User: What surface does this nanobody cover on its target, a Xanthomonadaceae peptidase?

Target: MALTYAEILNEQGTREAGQRAQAMLRPLLSQSGNDPVFQQRYARASELAGDSVRASEAYAEAAFLSGRPEQSLMQLQALKRNPALDYVGRARVDARIEAITPTVLELRRQGVQDPDLDRR

Starting binder: QVQLQESGGGLVEAGGSLRLSCLGSGLTSSIYSNGWFRQAPGKEREFVASIKRRDGSTNYADSVKGRFTISRDNAKNTVYLQMSSLKPEDTAVYYCAGFTPRLLEVWGQGTQVTVSS

The predicted pose of the binder on its target:
Amino acid sequence: MALTYAEILNEQGTREAGQRAQAMLRPLLSQSGNDPVFQQRYARASELAGDSVRASEAYAEAAFLSGRPEQSLMQLQALKRNPALDYVGRARVDARIEAITPTVLELRRQGVQDPDLDRR
Amino acid sequence: QVQLQESGGGLVEAGGSLRLSCLGSGLTSSIYSNGWFRQAPGKEREFVASIKRRDGSTNYADSVKGRFTISRDNAKNTVYLQMSSLKPEDTAVYYCAGFTPRLLEVWGQGTQVTVSS
Repeated sequence: MALTYAEILNEQGTREAGQRAQAMLRPLLSQSGNDPVFQQRYARASELAGDSVRASEAYAEAAFLSGRPEQSLMQLQALKRNPALDYVGRARVDARIEAITPTVLELRRQGVQDPDLDRR
Repeated sequence: QVQLQESGGGLVEAGGSLRLSCLGSGLTSSIYSNGWFRQAPGKEREFVASIKRRDGSTNYADSVKGRFTISRDNAKNTVYLQMSSLKPEDTAVYYCAGFTPRLLEVWGQGTQVTVSS
């Protein structure tokens, strides 16, 4: 229900529709945030709303949940350079980076690469 | 799911000491790090101190270094802020936060600390 309505709002492409979608989805993060489709809709809503920090977090989480942990780590590391990131946001991002870094390092050690991140 | 509750605030004279507690309940094992923040009237909420749950590493705002100590008792699911050499400028509502590895934070409701001159 909420996810379908958020998709309809996001398709309108306006800041107001994005703000409404973001407000509807954000309370559901703790229970529905393990779904990559949820994170993709939340990311788009946040982007439309002009919330670059929340958009970047959600896109990074969607990448991780879709089996692209190295891309997720790179996106989170890039987010730390975003000037809109305050201390609370930095604390969130640091917690996630530390949680997924062992996974990425182990995959690199085994020679497994994120399929969407070609090395030159 | 995770709930945090601060206690230990009150009125204290300048130069005095006070210990704040942050009791966690629910899925507290999901918390990666805890922090203390404070907000004085008319000012933005500011960082005070943080502690990682796994290795106990700490970080402090420059304004409190050497005076405040954050610590954790895992058996009691409690994070502490020991405040010493208190100054009137430390007067604020103090908030405990928990940061999960899933890009989420949880807040307590706050406890008032008032430092009289």

Expert: It mainly covers a helical stretch from target Tyr87 to Glu98, along with nearby Leu29, Ser30, Arg54, Glu57 and Glu61. Nothing here is measured; every structure and outcome is a prediction. Mutated residues are always the binder's, and the partners they touch are the target's.

User: Binder Phe99 rests on target Val88, Ala91 and Arg92; Leu103 on Glu57, Arg92, Val93 and Arg96; Leu104 on Leu29 and Ser30. Judge Phe99→Gln, Leu103→Asp and Leu104→Thr, all in CDR3: does binding drop?

Expert: Yes, predicted binding drops sharply, so the start remains the working design. No reliable pose emerges. Making all three polar probably removes hydrophobic packing.

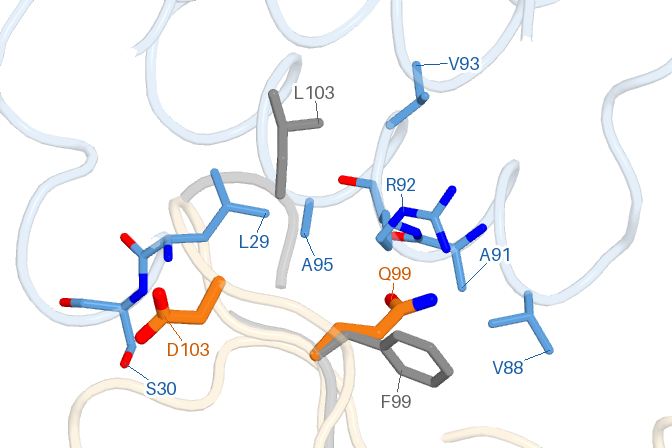
Leu103→Asp and Phe99→Gln overlaid on the earlier pose near target Val88 and Arg92, with old side chains gray, new ones orange and target residues blue. Dashes in these pictures mark polar contacts in a single prediction; some don't hold up in repeat predictions, and the text doesn't count them.

User: In CDR1, Tyr32 lies against target Ala95 and Glu98. Is the binder improved by Tyr32→Asn?

Expert: It appears so in the prediction, and this becomes the working design. Asn32 still touches Ala95 and adds a hydrogen bond to its backbone, which may explain the gain.

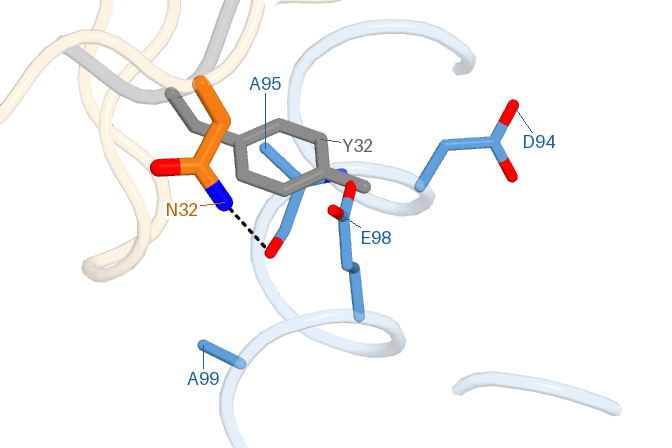
Tyr32→Asn beside target Ala95 and Glu98.

User: Thr100 only grazes target Arg92, Ala95 and Arg96. Would binding be better or worse after Thr100→Trp?

Expert: Far worse, the model predicts, so Thr100 stays. The binder has no dependable placement; perhaps the bulky indole distorts CDR3.

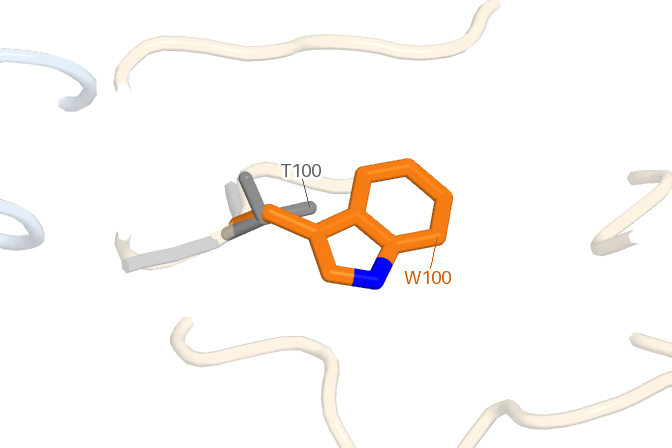
Thr100→Trp, with no target residue close enough to draw.

User: Asn59 in CDR2 hydrogen-bonds to target Tyr87, Phe99 touches Val88 and Ala91, and Arg102 currently skims Asn34 and Arg96. Does binding drop with Asn59→Gly, Phe99→Val and Arg102→Ile?

Expert: No, predicted binding holds steady, and the working design is unchanged. Val99 meets Ala91 and Arg92, Gly59 has no stable contact, and Ile102 brushes Arg96. Binder Asn32 loses its hydrogen bond and Leu103 some packing. The contacts don't explain why these losses are tolerated.

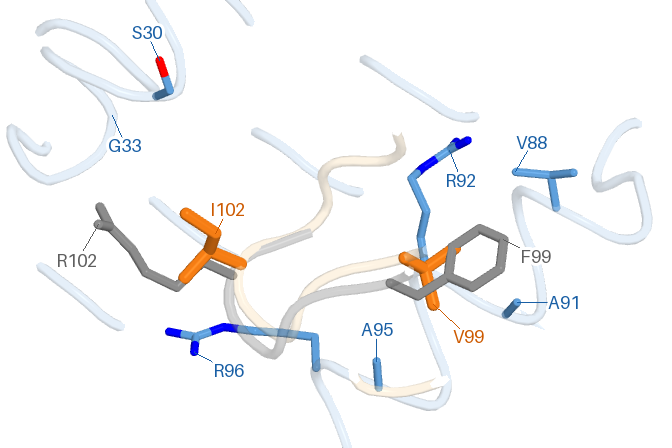
Phe99→Val and Arg102→Ile near target Ala91, Arg92 and Arg96.

User: Asn32 bonds to target Ala95, Thr100 makes glancing contact, and Glu105 forms salt bridges with target Arg54 and Arg92. Do Asn32→Phe, Thr100→Phe and Glu105→Asp improve the binder?

Expert: It appears not; modelled binding worsens, and none is kept. Phe32 lies on Ala95 and Glu98, Phe100 grazes Ala95, and Asp105 bridges only to Arg92, probably because it is shorter. Binder Lys52 gains a bridge to Glu98. This step cannot single out a cause.

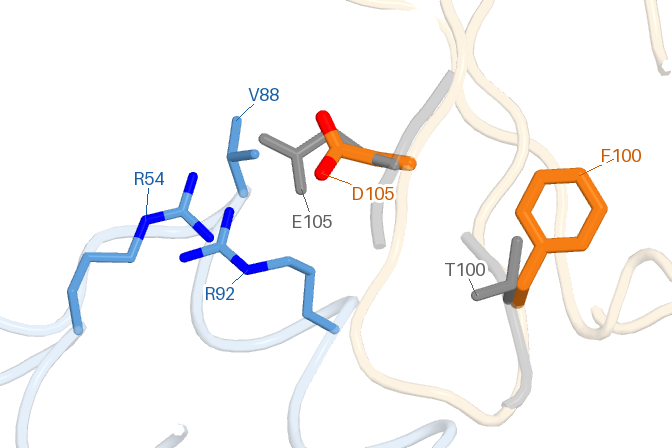
Glu105→Asp and Thr100→Phe with target Arg54, Val88 and Arg92.

User: Phe99 and Leu103 sit against the main target helix, and Leu104 against Leu29 and Ser30. Better or worse after Phe99→Asp, Leu103→Ser and Leu104→Asp?

Expert: Much worse, by prediction, so all are discarded. No convincing complex forms. Burying carboxylates in place of hydrophobic groups is likely costly, since they must shed water.

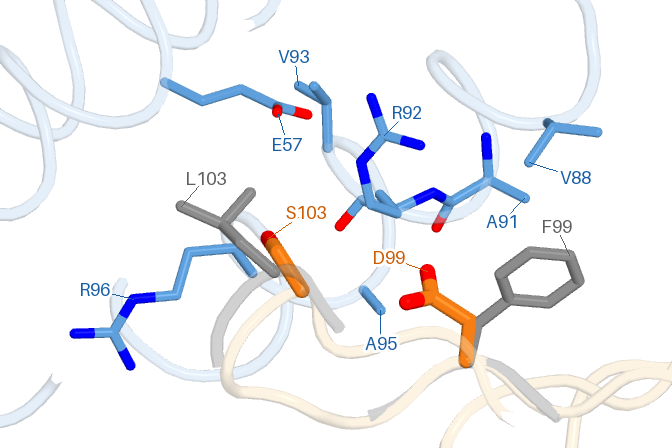
Leu103→Ser and Phe99→Asp overlaid on the earlier pose near target Glu57, Val88 and Arg92.

User: Pro101 hydrogen-bonds through its backbone to target Arg96. Judge Pro101→Trp: does binding drop?

Expert: Yes, it is predicted to drop, so proline stays. The backbone bond survives and binder Arg54 reaches target Glu98, but binder Leu103 loses contact with Glu61. The large ring may shift the loop.

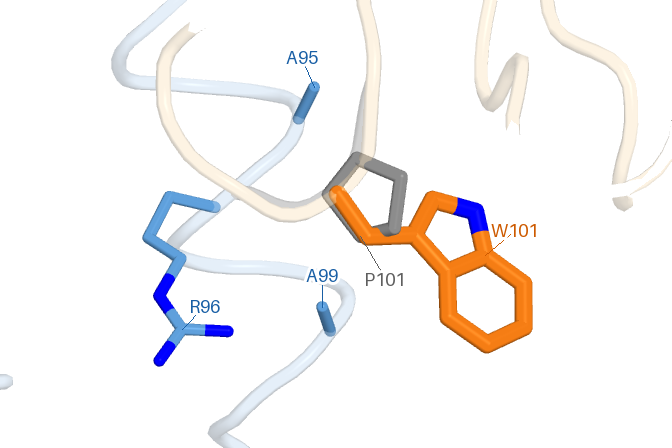
Pro101→Trp beside target Ala95, Arg96 and Ala99.

User: Leu104 leans on target Leu29 and Ser30. Is Leu104→Gln an improvement?

Expert: It appears so in the model, and Gln104 joins the working design. It only brushes Leu29 and Arg92, so contacts don't explain the gain. An amide may suit a partly exposed position.

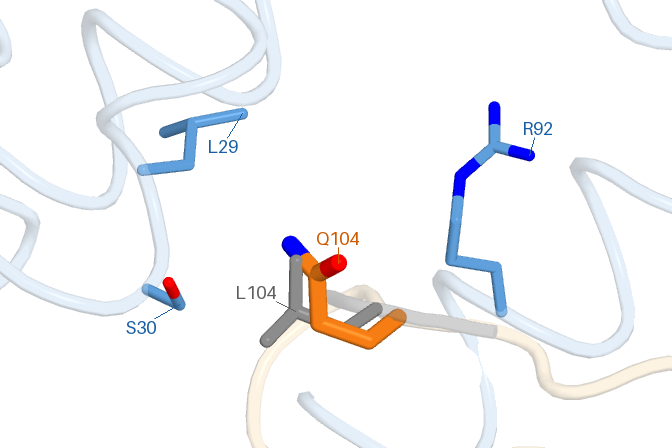
Leu104→Gln near target Leu29, Ser30 and Arg92.

User: Given Pro101's backbone bond to target Arg96, would binding be better or worse after Pro101→Ser?

Expert: Neither; it is expected to be similar, and the working design keeps proline. Serine makes the same bond, suggesting the ring is dispensable.

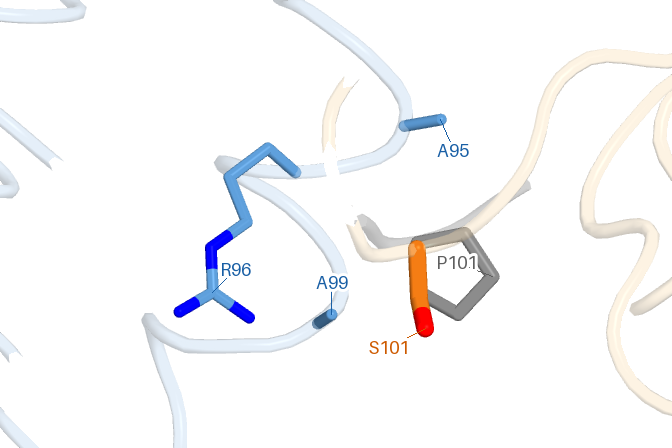
Pro101→Ser beside target Ala95, Arg96 and Ala99.

User: Asn32 bonds to the backbone of target Ala95. Does binding drop with Asn32→Trp?

Expert: No, computed binding holds steady, and Asn32 remains. Tryptophan rests on Glu98 and Ala99, plausibly trading the hydrogen bond for packing of similar value.

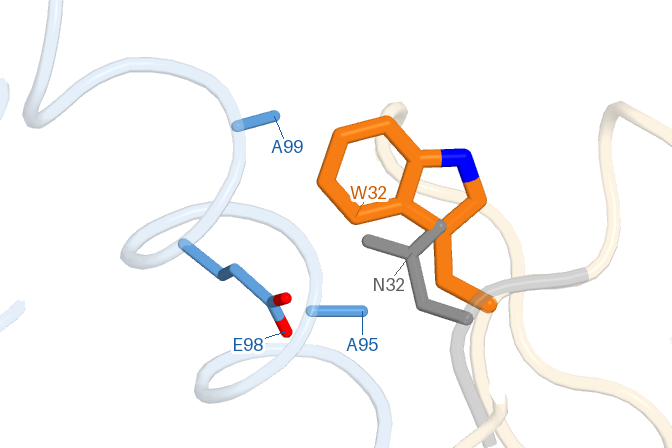
Asn32→Trp near target Ala95, Glu98 and Ala99.

User: Asn32 and Pro101 bond to target Ala95 and Arg96 respectively, while Phe99 covers Val88, Ala91 and Arg92. Do Asn32→Asp, Phe99→Asn and Pro101→Phe help?

Expert: It appears not; predicted binding worsens greatly, and none carries forward. The pose is uncertain. A polar residue at 99, bulk at 101 or negative charge near target Glu98 could each contribute.

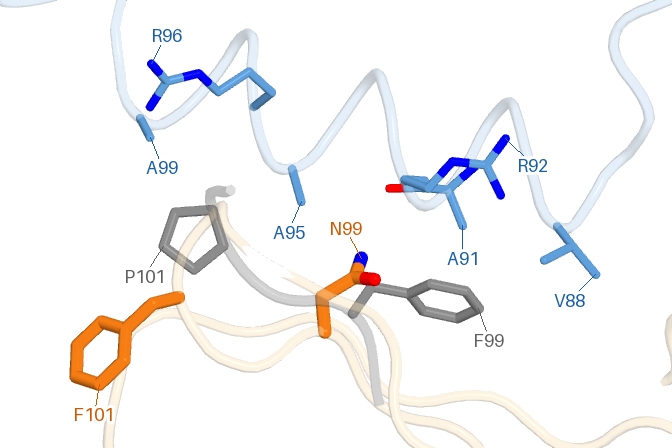
Pro101→Phe and Phe99→Asn overlaid on the earlier pose near target Val88, Arg92 and Arg96.

User: Beside Pro101's backbone bond, Arg102 now hydrogen-bonds to target Asn34 and pairs with Glu61, though close to positive Arg96. Leu103 nestles among Glu57, Glu61, Arg92, Val93 and Arg96. Better or worse after Pro101→Ser, Arg102→Thr and Leu103→Ile?

Expert: Far worse in the prediction, so the working design stands. Ser101 keeps its bond, Thr102 has no lasting contact, and Ile103 misses Glu61 and Val93. Binder Arg54 also loses a bridge to Glu98. Serine alone is neutral, which points toward the other two mutations.

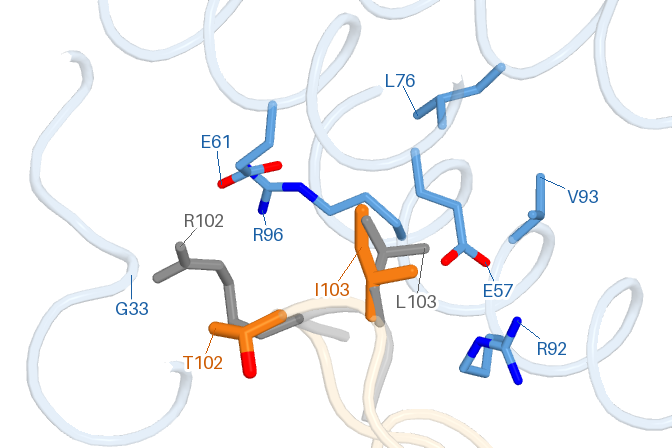
Leu103→Ile and Arg102→Thr near target Glu57, Glu61, Val93 and Arg96.

User: Phe99 covers target Val88, Ala91 and Arg92. Judge Phe99→Met alone: does binding drop?

Expert: Yes, modelled binding falls steeply, so Phe99 stays. Methionine retains Val88 and Ala91 but loses Arg92. A flexible chain may substitute poorly for a flat ring.

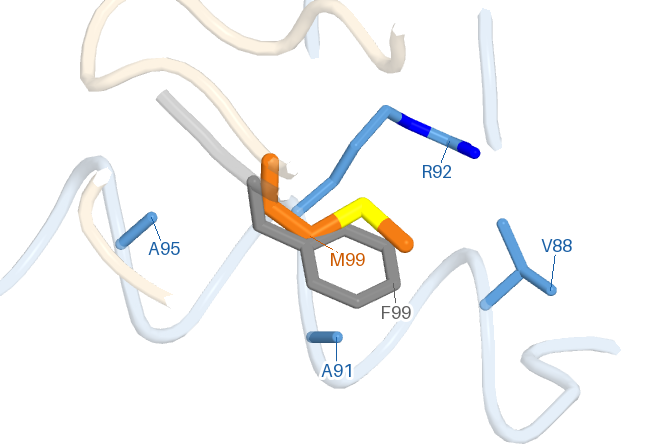
Phe99→Met against target Val88, Ala91 and Arg92.

User: On that same patch, is the binder improved by Phe99→Leu?

Expert: It appears not; predicted binding is far worse, and phenylalanine is retained. No trustworthy pose results. Hydrophobicity alone seems insufficient, and shape probably matters, although valine is tolerated alongside two other mutations in an earlier design.

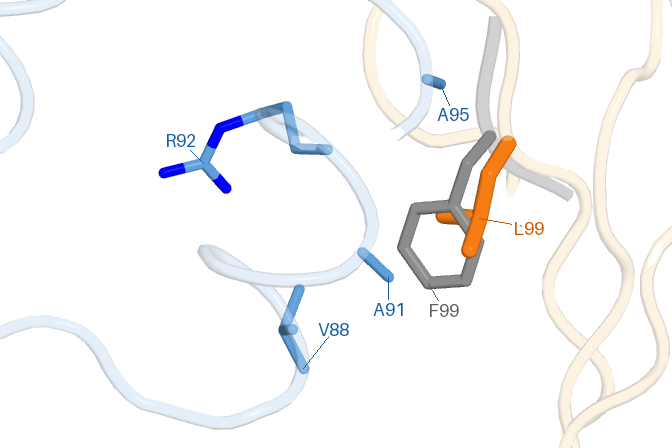
Phe99→Leu overlaid on the earlier pose near target Val88, Ala91 and Arg92.

User: Asn59 bonds to target Tyr87, Arg102 to Asn34 and Glu61, and Glu105 to target Arg54 and Arg92. Better or worse after Asn59→Trp, Arg102→Thr and Glu105→Leu?

Expert: Much worse, as computed, and all are dropped. The binder finds no clear placement. Removing both charged side chains probably costs their salt bridges, though tryptophan's bulk could also matter.

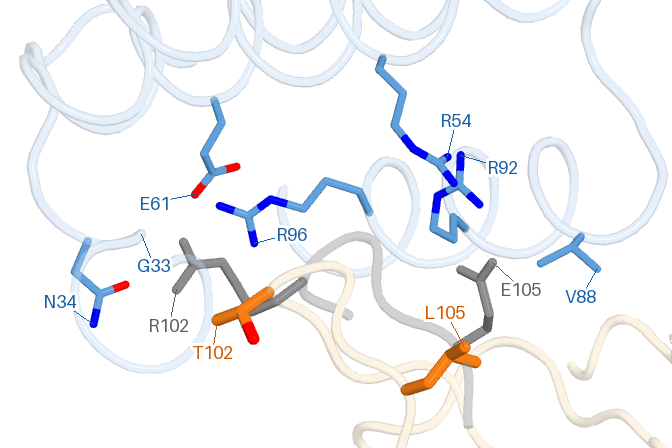
Glu105→Leu and Arg102→Thr near target Asn34, Arg54, Glu61 and Arg92.

User: Thr100 lightly touches target Arg92 and Ala95. Does binding drop with Thr100→Phe alone?

Expert: Yes, it drops in the model, so threonine stays. Phe100 merely grazes Ala95. Like tryptophan, it may burden the loop without adding useful packing.

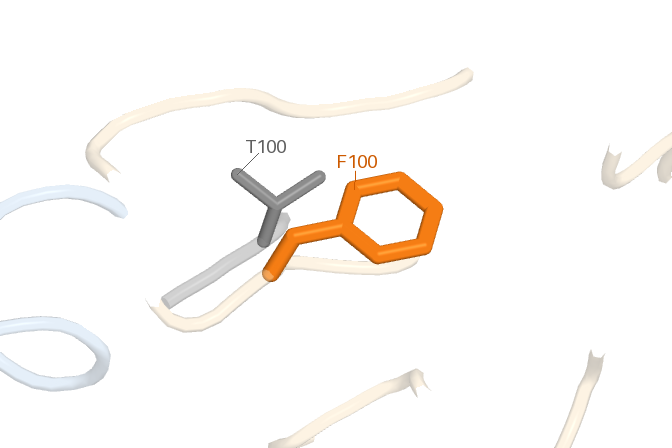
Thr100→Phe, with no target residue close enough to draw.

User: Asn32 bonds to target Ala95, Ser33 has no stable contact, and Pro101 bonds to Arg96. Do Asn32→Leu, Ser33→Ile and Pro101→Ser improve the binder?

Expert: It appears so; predicted binding improves, and all three enter the working design. Leu32 lies on Ala95, Glu98 and Ala99, Ile33 on Asp94 and Ala95, and Ser101 keeps the backbone bond. Binder Lys52 gains a salt bridge with Glu98, while Glu105 loses its bridge to target Arg54. Broader CDR1 packing is a plausible reason, but no single mutation can take the credit.

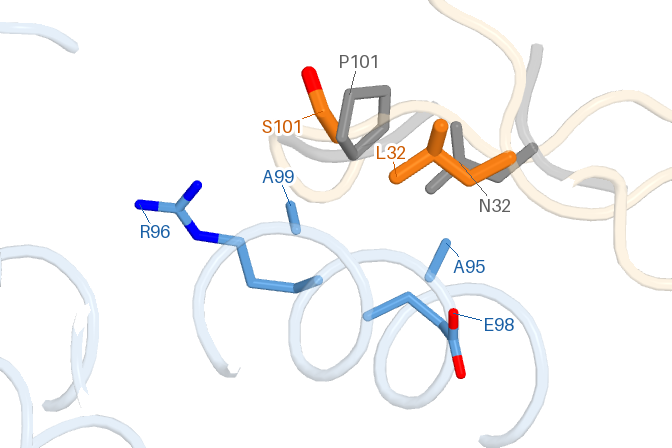
Asn32→Leu and Pro101→Ser near target Ala95, Arg96, Glu98 and Ala99.

User: Which design is best overall?

Expert: The one carrying Tyr32→Leu, Ser33→Ile, Pro101→Ser and Leu104→Gln. It is predicted to bind far better than the start, with a confidently modelled interface.

Final binder: QVQLQESGGGLVEAGGSLRLSCLGSGLTSSILINGWFRQAPGKEREFVASIKRRDGSTNYADSVKGRFTISRDNAKNTVYLQMSSLKPEDTAVYYCAGFTSRLQEVWGQGTQVTVSS

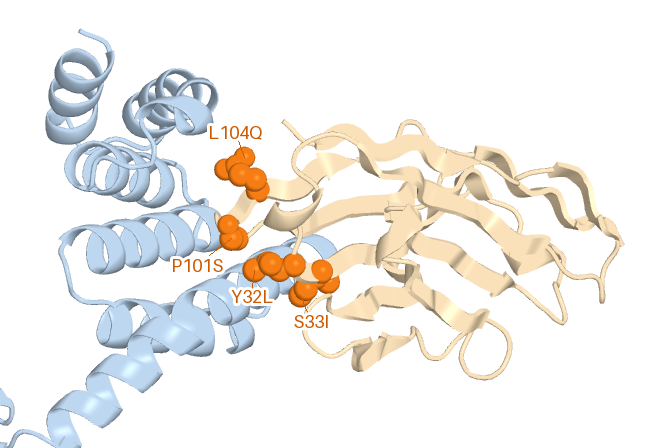
The final complex, with the target pale blue, the binder pale orange and side chains that differ from the start as orange spheres.

User: What does this target want from a binder?

Expert: The predictions favor hydrophobic coverage of its main helix: binder Phe99 on Val88, Ala91 and Arg92, Leu103 beside Val93, and Leu32 with Ile33 around Ala95. Framework Phe37, Phe47 and Trp107, never varied here, cover target Tyr87 and Val88.

Around that core they favor complementary charges, pairing binder Arg102 with Glu61, Glu105 with Arg92, and Lys52 with Glu98. They also favor polar glutamine at binder position 104 and compact proline or serine at 101. They disfavor large aromatics at 100 and 101, methionine or leucine at 99, and combinations that make 99 and 103 polar or strip the charges from 102 and 105.